# Mutations in a nanobody designed against a bacterial peroxiredoxin

The starting design was a 124-residue nanobody modelled against a bacterial thioredoxin-dependent peroxiredoxin. All structures and effects on binding were computed predictions, not measurements.

Target sequence: MNPLKAGDTAPEFTLPDQDGEDISLSDFQGQRVLIYFYPKAMTPGCTVQACGLRDNMDELKKLGVDILGISTDKPEKLSRFVERDLLNFTLLSDEEHQVSELFGVWGEKTFMGKTYDGIHRISFLVGTDGKIEKVFDDFKTNNHHEIVLNYLNGKG

Starting nanobody: DVQLVESGGGLVHPGGSLRLSCAASGRTSRLRTMGWFRQAPGKDREFVAAIFWDVDVSYYADSVQGRFTISRDNDKNSVYLQMNSLKPEDTAVYYCAAKRIWTLNTAEELYKYWGRGTQVTVSS

Predicted complex (target, then binder):
Amino acid sequence: MNPLKAGDTAPEFTLPDQDGEDISLSDFQGQRVLIYFYPKAMTPGCTVQACGLRDNMDELKKLGVDILGISTDKPEKLSRFVERDLLNFTLLSDEEHQVSELFGVWGEKTFMGKTYDGIHRISFLVGTDGKIEKVFDDFKTNNHHEIVLNYLNGKG
Amino acid sequence: DVQLVESGGGLVHPGGSLRLSCAASGRTSRLRTMGWFRQAPGKDREFVAAIFWDVDVSYYADSVQGRFTISRDNDKNSVYLQMNSLKPEDTAVYYCAAKRIWTLNTAEELYKYWGRGTQVTVSS
């Protein structure tokens, strides 16, 4: 697993959102975008992380940051996640994990003695120029939003 | 099959105020951002203000920040633009527009639905 680094150009992609509508990274041209990868919708850890961002949306907008959440879940499951947890940002379906591979966050995981490939929790702040400004790879699900906001406010 | 209908345009003196309304009808459940653009004679259409649907996120062009306020009324499927301290430079046709994504991006290409426009004239 070899995640992209600060200074790399963020790869272009198009993925369906929770409503099945195609969303491209270029739709956010000129805006800072937080792209956060998470393993699986509606699990406890992924829910805590998503709700942390939801609850701080007012500050993220003041800082000029759009949010895209990416997992391998199908759009129908993402729609249920948005409805259940009242999420207020876009979730994208990377069913074939191609975008997760482009960002270098797809790799081996182990659960109960079995090995699987999956998404690792890594987030990328893409700058207004389309280059990765910051990689967030050292956080817990319950403090991810704090670490992102501290960086955006100049504390990081 | 989303329709946007503007109203509230007119003639006003400099320093005056005007309130524009935009009513959305049809299949509005997938709209995520509603906003206003304007086009002055001989100029390109430009972004004015936008608001996210279902979330209290609003943002403005620099030229109107502090003078204009965008708001919404969910019960009426409507968005409003309160325009205060109007200047002759604000003279334009104002268009209501909507898009299916929550983004701060002001590019008009992202806006899929457009109203017919309402004329605002600021003159002595």
């Amino acid at each position: 697993m070899n995640p992209l680094k600060a200074g790399d150009t963020a790869p272009e992609f198009t993925l369906p959102d929770q409503d099945g509508e195609d969303i491209s990274l270029s739709d956010f041209q000129g805006q800072r975008v937080l792209i956060y990868f998470y393993p699986k919708a509606m699990t406890p850890g992924c829910t805590v992380q998503a709700c942390g961002l939801r609850d701080n949306m007012d500050e993220l907008k003041k800082l000029g940051v759009d949010i895209l959440g990416i997992s391998t879940d199908k759009p129908e499951k993402l729609s249920r996640f948005v409805e259940r947890d009242l999420l207020n940002f876009t979730l994208l379906s990377d069913e074939e994990h191609q975008v997760s591979e482009l960002f270098g966050v797809w790799g081996e995981k182990t659960f109960m003695g079995k090995t699987y490939d999956g998404i690792h929790r890594i987030s990328f702040l893409v700058g207004t120029d389309g280059k990765i400004e910051k990689v967030f790879d050292d956080f817990k699900t319950n403090n991810h939003h704090e670490i992102v906001l501290n960086y955006l406010n100049g504390k990081g | 099959d989303v329709q946007l209908v503007e109203s509230g345009g007119g003639l006003v003196h400099p320093g005056g105020s005007l309130r524009l309304s935009c009513a959305a009808s049809g299949r509005t459940s997938r709209l995520r951002t509603m906003g206003w653009f304007r086009q002055a004679p001989g100029k390109d259409r430009e972004f004015v203000a936008a608001i996210f649907w279902d979330v209290d996120v609003s943002y403005y062009a620099d030229s109107v920040q502090g003078r204009f306020t965008i708001s919404r009324d969910n019960d009426k499927n409507s968005v409003y633009l309160q325009m205060n301290s109007l200047k002759p430079e604000d003279t334009a046709v104002y268009y209501c527009a909507a898009k299916r994504i929550w983004t701060l991006n002001t590019a008009e290409e992202l806006y899929k639905y457009w109203g017919r426009g309402t004329q605002v004239t600021v003159s002595s």

Numbering runs sequentially along each chain rather than following an antibody scheme. The binder's CDR3 supplied most of the interface, with Arg100 to Asn105 lying across a target patch that included Glu21, Ile23, Phe28, Asp66 and Phe89. CDR1 arginines paired with target Asp19 and Glu21, while CDR2 valines rested against target Lys61 and Asn88. Each mutation was made in the binder, on the best design so far.

## D54F

Asp54 in CDR2 had no steady target contact. With phenylalanine there, the binder was predicted to bind more readily, and D54F was carried forward. Phe54 found no steady partner either, so direct contacts did not explain the gain.

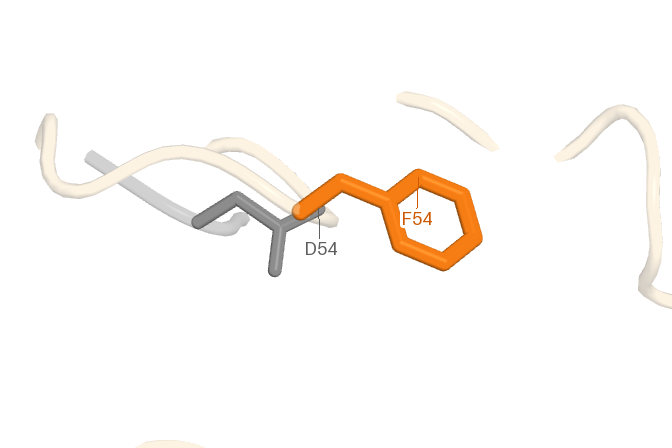
D54F, with the old side chain gray and the new one orange; target residues, blue in close-ups, are too distant to appear here. The close-ups each come from a single predicted structure, whose polar contacts are dashed; only those that persist from model to model count as bonds in the text.

## T103Y

Thr103 in CDR3 lay against target Phe28 and hydrogen-bonded to Asp66. Tyrosine made the binder a far looser predicted partner and was dropped. The mutant could not be placed reliably, perhaps because the ring was too large to preserve threonine's fit and hydrogen bond.

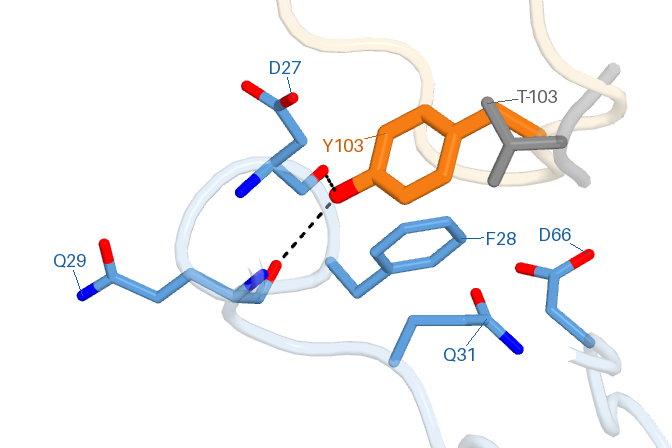
T103Y beside target Phe28, Gln31 and Asp66.

## I101V

Ile101 in CDR3 rested on target Ile23. According to the prediction, the valine mutant bound far worse than the best design so far. It had no dependable binding mode, suggesting that this hydrophobic contact needed the reach of isoleucine's extra carbon.

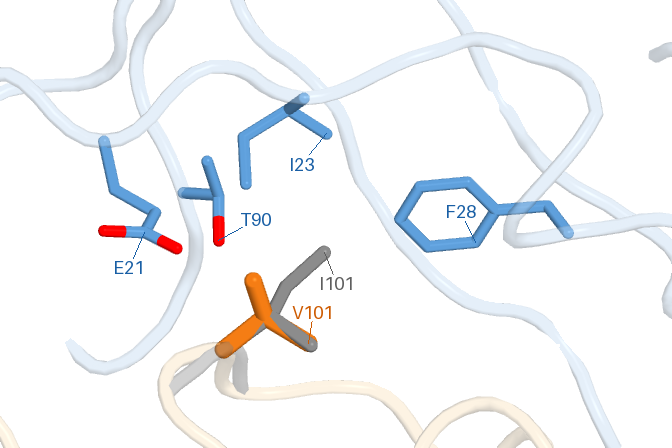
I101V overlaid on the earlier pose, near target Ile23 and Phe28.

## L31I

Leu31 in CDR1 made no lasting contact with the target. With isoleucine in place, predicted binding was about the same, and leucine stayed. Ile31 also lacked a partner, consistent with a conservative swap outside the interface.

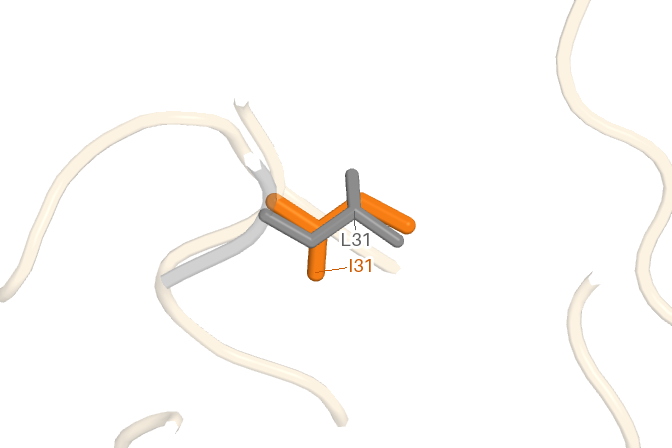
L31I, with no target residue near enough to draw.

## N105Y

Asn105 in CDR3 hydrogen-bonded to the backbone of target Asp27 and Gln29 and touched Gln31. Tyrosine was expected to compromise binding severely and was not kept. The binder's placement became uncertain, probably because a bulky ring could not replace a compact amide against the target backbone.

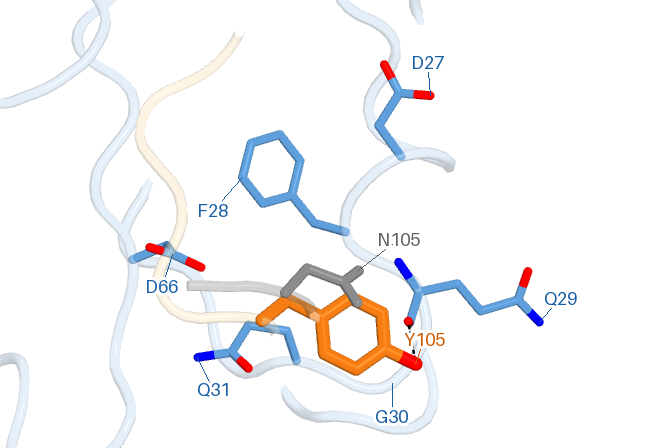
N105Y near target Asp27, Gln29 and Gln31.

## F52L

Phe52 in CDR2 only grazed target Asn88. Carrying leucine, the binder was predicted to bind less readily, so phenylalanine stayed. Leu52 touched target Lys61, but binder Ser58 lost its backbone hydrogen bond to that lysine, and binder Asp56 came close to target Asp58. The lost bond and neighbouring negative charges may have outweighed the new packing.

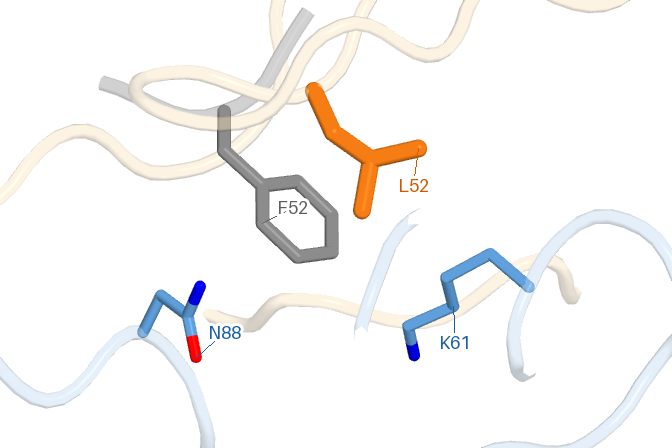
F52L with target Lys61 and Asn88.

## W102Q

Trp102 in CDR3 lay against Asn88 and Phe89 in a target loop. Introducing glutamine gave a much looser modelled partner, which was set aside. No reliable arrangement emerged, and the likely cause was loss of the broad indole surface.

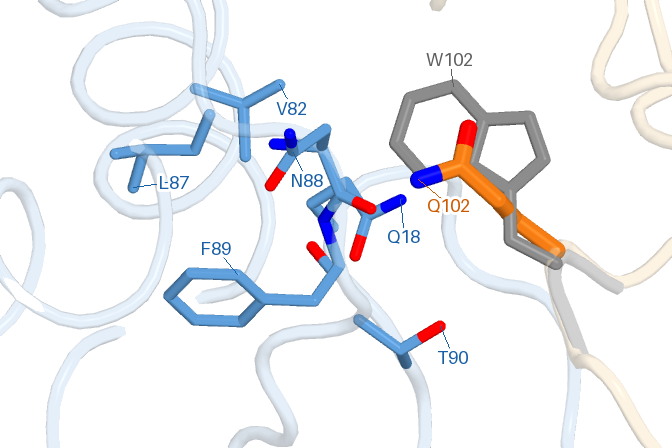
W102Q overlaid on the earlier pose, near target Asn88 and Phe89.

## L104K

Leu104 in CDR3 nestled against target Lys61, Gly64 and Asp66, with a backbone hydrogen bond to Asp66. The prediction put the lysine mutant far below the best design so far and left its position unresolved. Confining a positive charge beside target Lys61 plausibly cost more than any attraction to Asp66 returned.

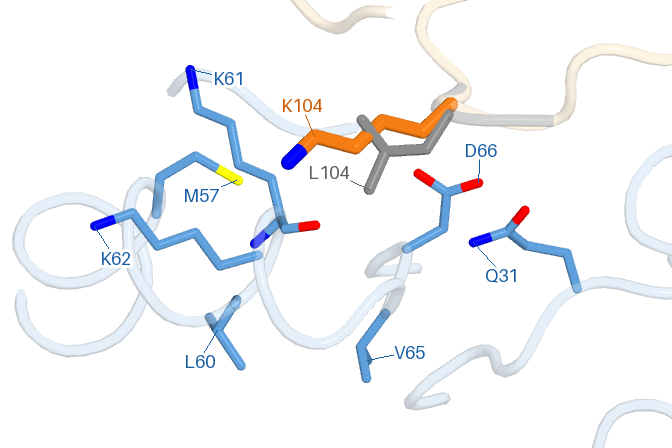
L104K overlaid on the earlier pose, near target Gln31, Lys61 and Asp66.

## T103S

Binder Thr103 offered both a methyl and a hydroxyl where it met target Phe28 and Asp66. With serine in place, predicted binding was worse, and threonine was retained. Ser103 kept both contacts, so the missing methyl may have added packing or held the hydroxyl in position.

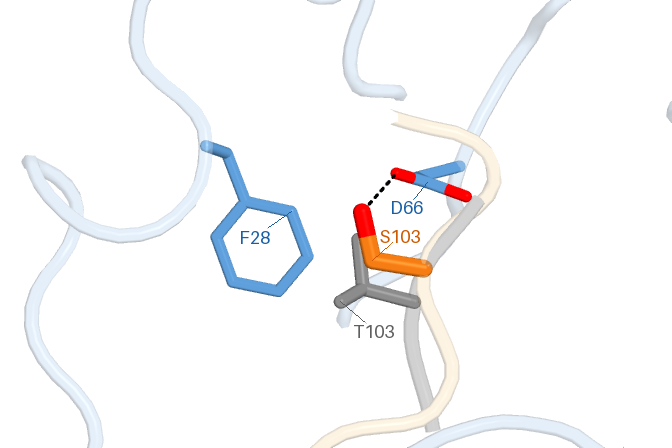
T103S with target Phe28 and Asp66.

## T103I

Isoleucine preserved the branching of binder Thr103 beside target Phe28 but removed the hydroxyl that bonded to Asp66. Binding was expected to suffer greatly, and the mutation was dropped. The mutant settled into no convincing position, suggesting that branching could not substitute for the hydrogen bond.

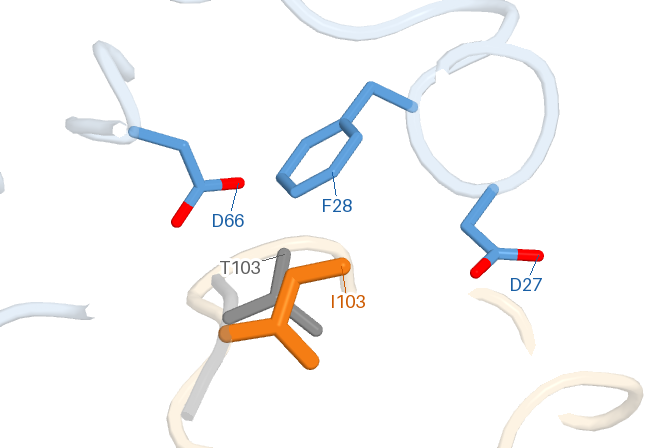
T103I near target Asp27, Phe28 and Asp66.

## W102L

Binder Trp102, which covered target Asn88 and Phe89, became a smaller hydrophobic residue. This mutant was predicted to bind far less readily and was discarded. As with glutamine, its placement was unreliable, implying that the site needed a large, flat ring and not merely a nonpolar group.

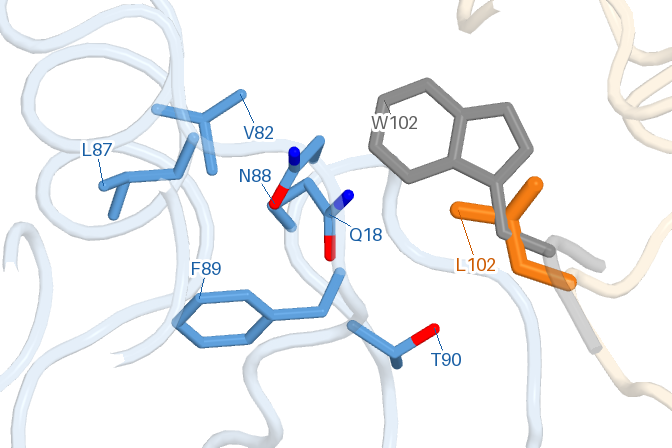
W102L near target Leu87, Asn88 and Phe89.

## T33A

Thr33 in CDR1 had no steady partner on the target. Alanine made the binder a far tighter predicted partner, and D54F/T33A became the best design so far.

Ala33 made no steady contact itself, but CDR2 gained packing: Phe52 against target Lys61, and Val55 against target Met57 and Asp58. Hydrogen bonds from binder Ser58 to target Lys61 and from binder Asn105 to target Gln29 were lost. The smaller side chain may have let CDR2 settle against the target helix.

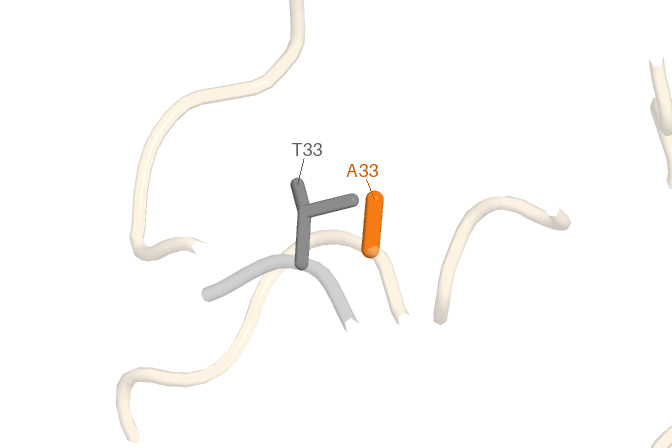
T33A, with no target residue within drawing range.

## V57Y

Val57 in CDR2 now touched Asp58, Lys61 and Lys62 on the target helix. The tyrosine mutant was computed to bind better than the best design so far and replaced it. Tyr57 lay against both lysines, while it and binder Val55 no longer packed against Asp58. An aromatic ring suits lysine's long hydrocarbon stem and positive tip, which may explain the gain.

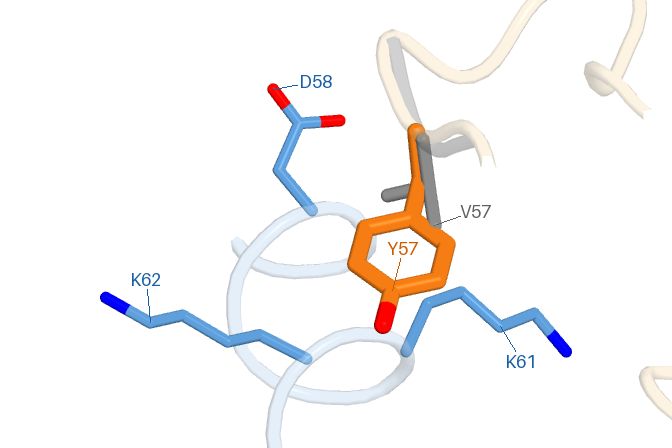
V57Y with target Asp58, Lys61 and Lys62.

## L110Y

Leu110 in CDR3 leaned on target Asp27. With tyrosine in place, modelled binding was far worse, so leucine remained. Tyr110 kept that contact and added a hydrogen bond to the backbone of target Ser26, leaving the loss unexplained by its contacts.

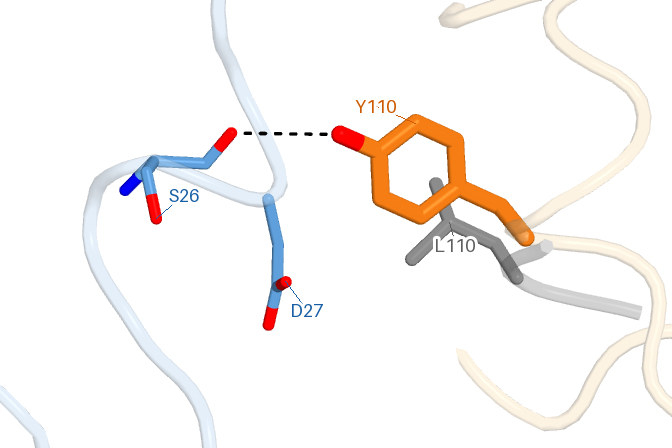
L110Y beside target Ser26 and Asp27.

## T103I again

In D54F/T33A/V57Y, binder Thr103 still met target Phe28 and Asp66. Isoleucine was again expected to impair binding severely and was rejected. This time the complex could be modelled: Ile103 touched Phe28 but made no hydrogen bond to Asp66. Binder Ile101 lost contact with target Phe28, while binder Trp102 gained a backbone hydrogen bond to target Lys61. The missing hydroxyl remained the likely cause, perhaps compounded by a shifted loop.

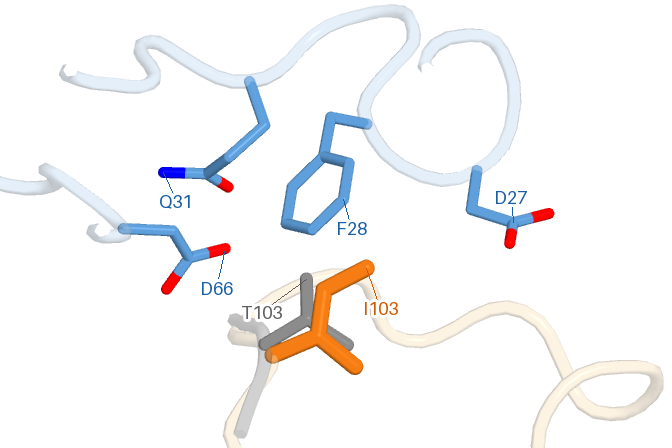
T103I with target Phe28, Gln31 and Asp66.

## F52R

Binder Phe52 now rested against target Lys61. With arginine, the binder was predicted to bind far less readily, and the mutation was not adopted. No trustworthy placement emerged, possibly because of repulsion from Lys61. Since leucine had also fared worse, losing the aromatic ring may have mattered too.

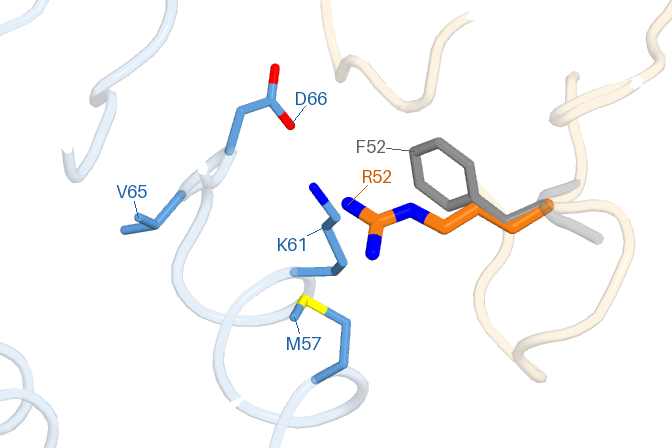
F52R overlaid on the earlier pose, near target Met57, Lys61 and Asp66.

## The resulting design and the target's preferences

The best design overall was D54F/T33A/V57Y, predicted to bind far better than the start and with a confidently modelled interface.

Final nanobody: DVQLVESGGGLVHPGGSLRLSCAASGRTSRLRAMGWFRQAPGKDREFVAAIFWFVDYSYYADSVQGRFTISRDNDKNSVYLQMNSLKPEDTAVYYCAAKRIWTLNTAEELYKYWGRGTQVTVSS

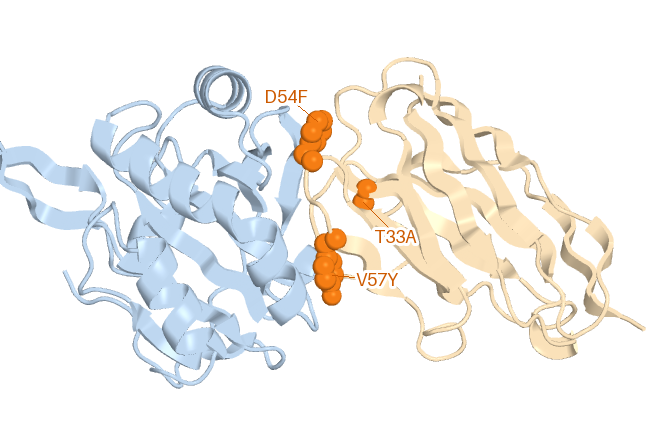
The final complex, with the target pale blue, the binder pale orange and the side chains of Ala33, Phe54 and Tyr57 as orange spheres.

The predictions favored preserving the binder's CDR3 core: isoleucine at 101 reaching target Ile23 and Phe28, a broad aromatic at 102 against Asn88 and Phe89, and threonine at 103 combining packing on Phe28 with a hydrogen bond to Asp66. They also favored uncharged leucine at 104 beside target Lys61, a compact amide at 105 for the Asp27 backbone, and leucine over tyrosine at 110. Binder Arg32 and Arg100 retained salt bridges to target Asp19 and Glu21, though neither was mutated.

The predicted gains lay outside CDR3: a small residue at binder position 33, tyrosine at 57 against the target's helical lysines, and phenylalanine at 54, whose only final contact was a backbone hydrogen bond to target Asn88. Phenylalanine was also preferred at 52. The predictions argued against trimming the CDR3 side chains at 101 to 103, replacing its small hydrogen-bonding residues with bulky ones, or placing positive charge beside target Lys61.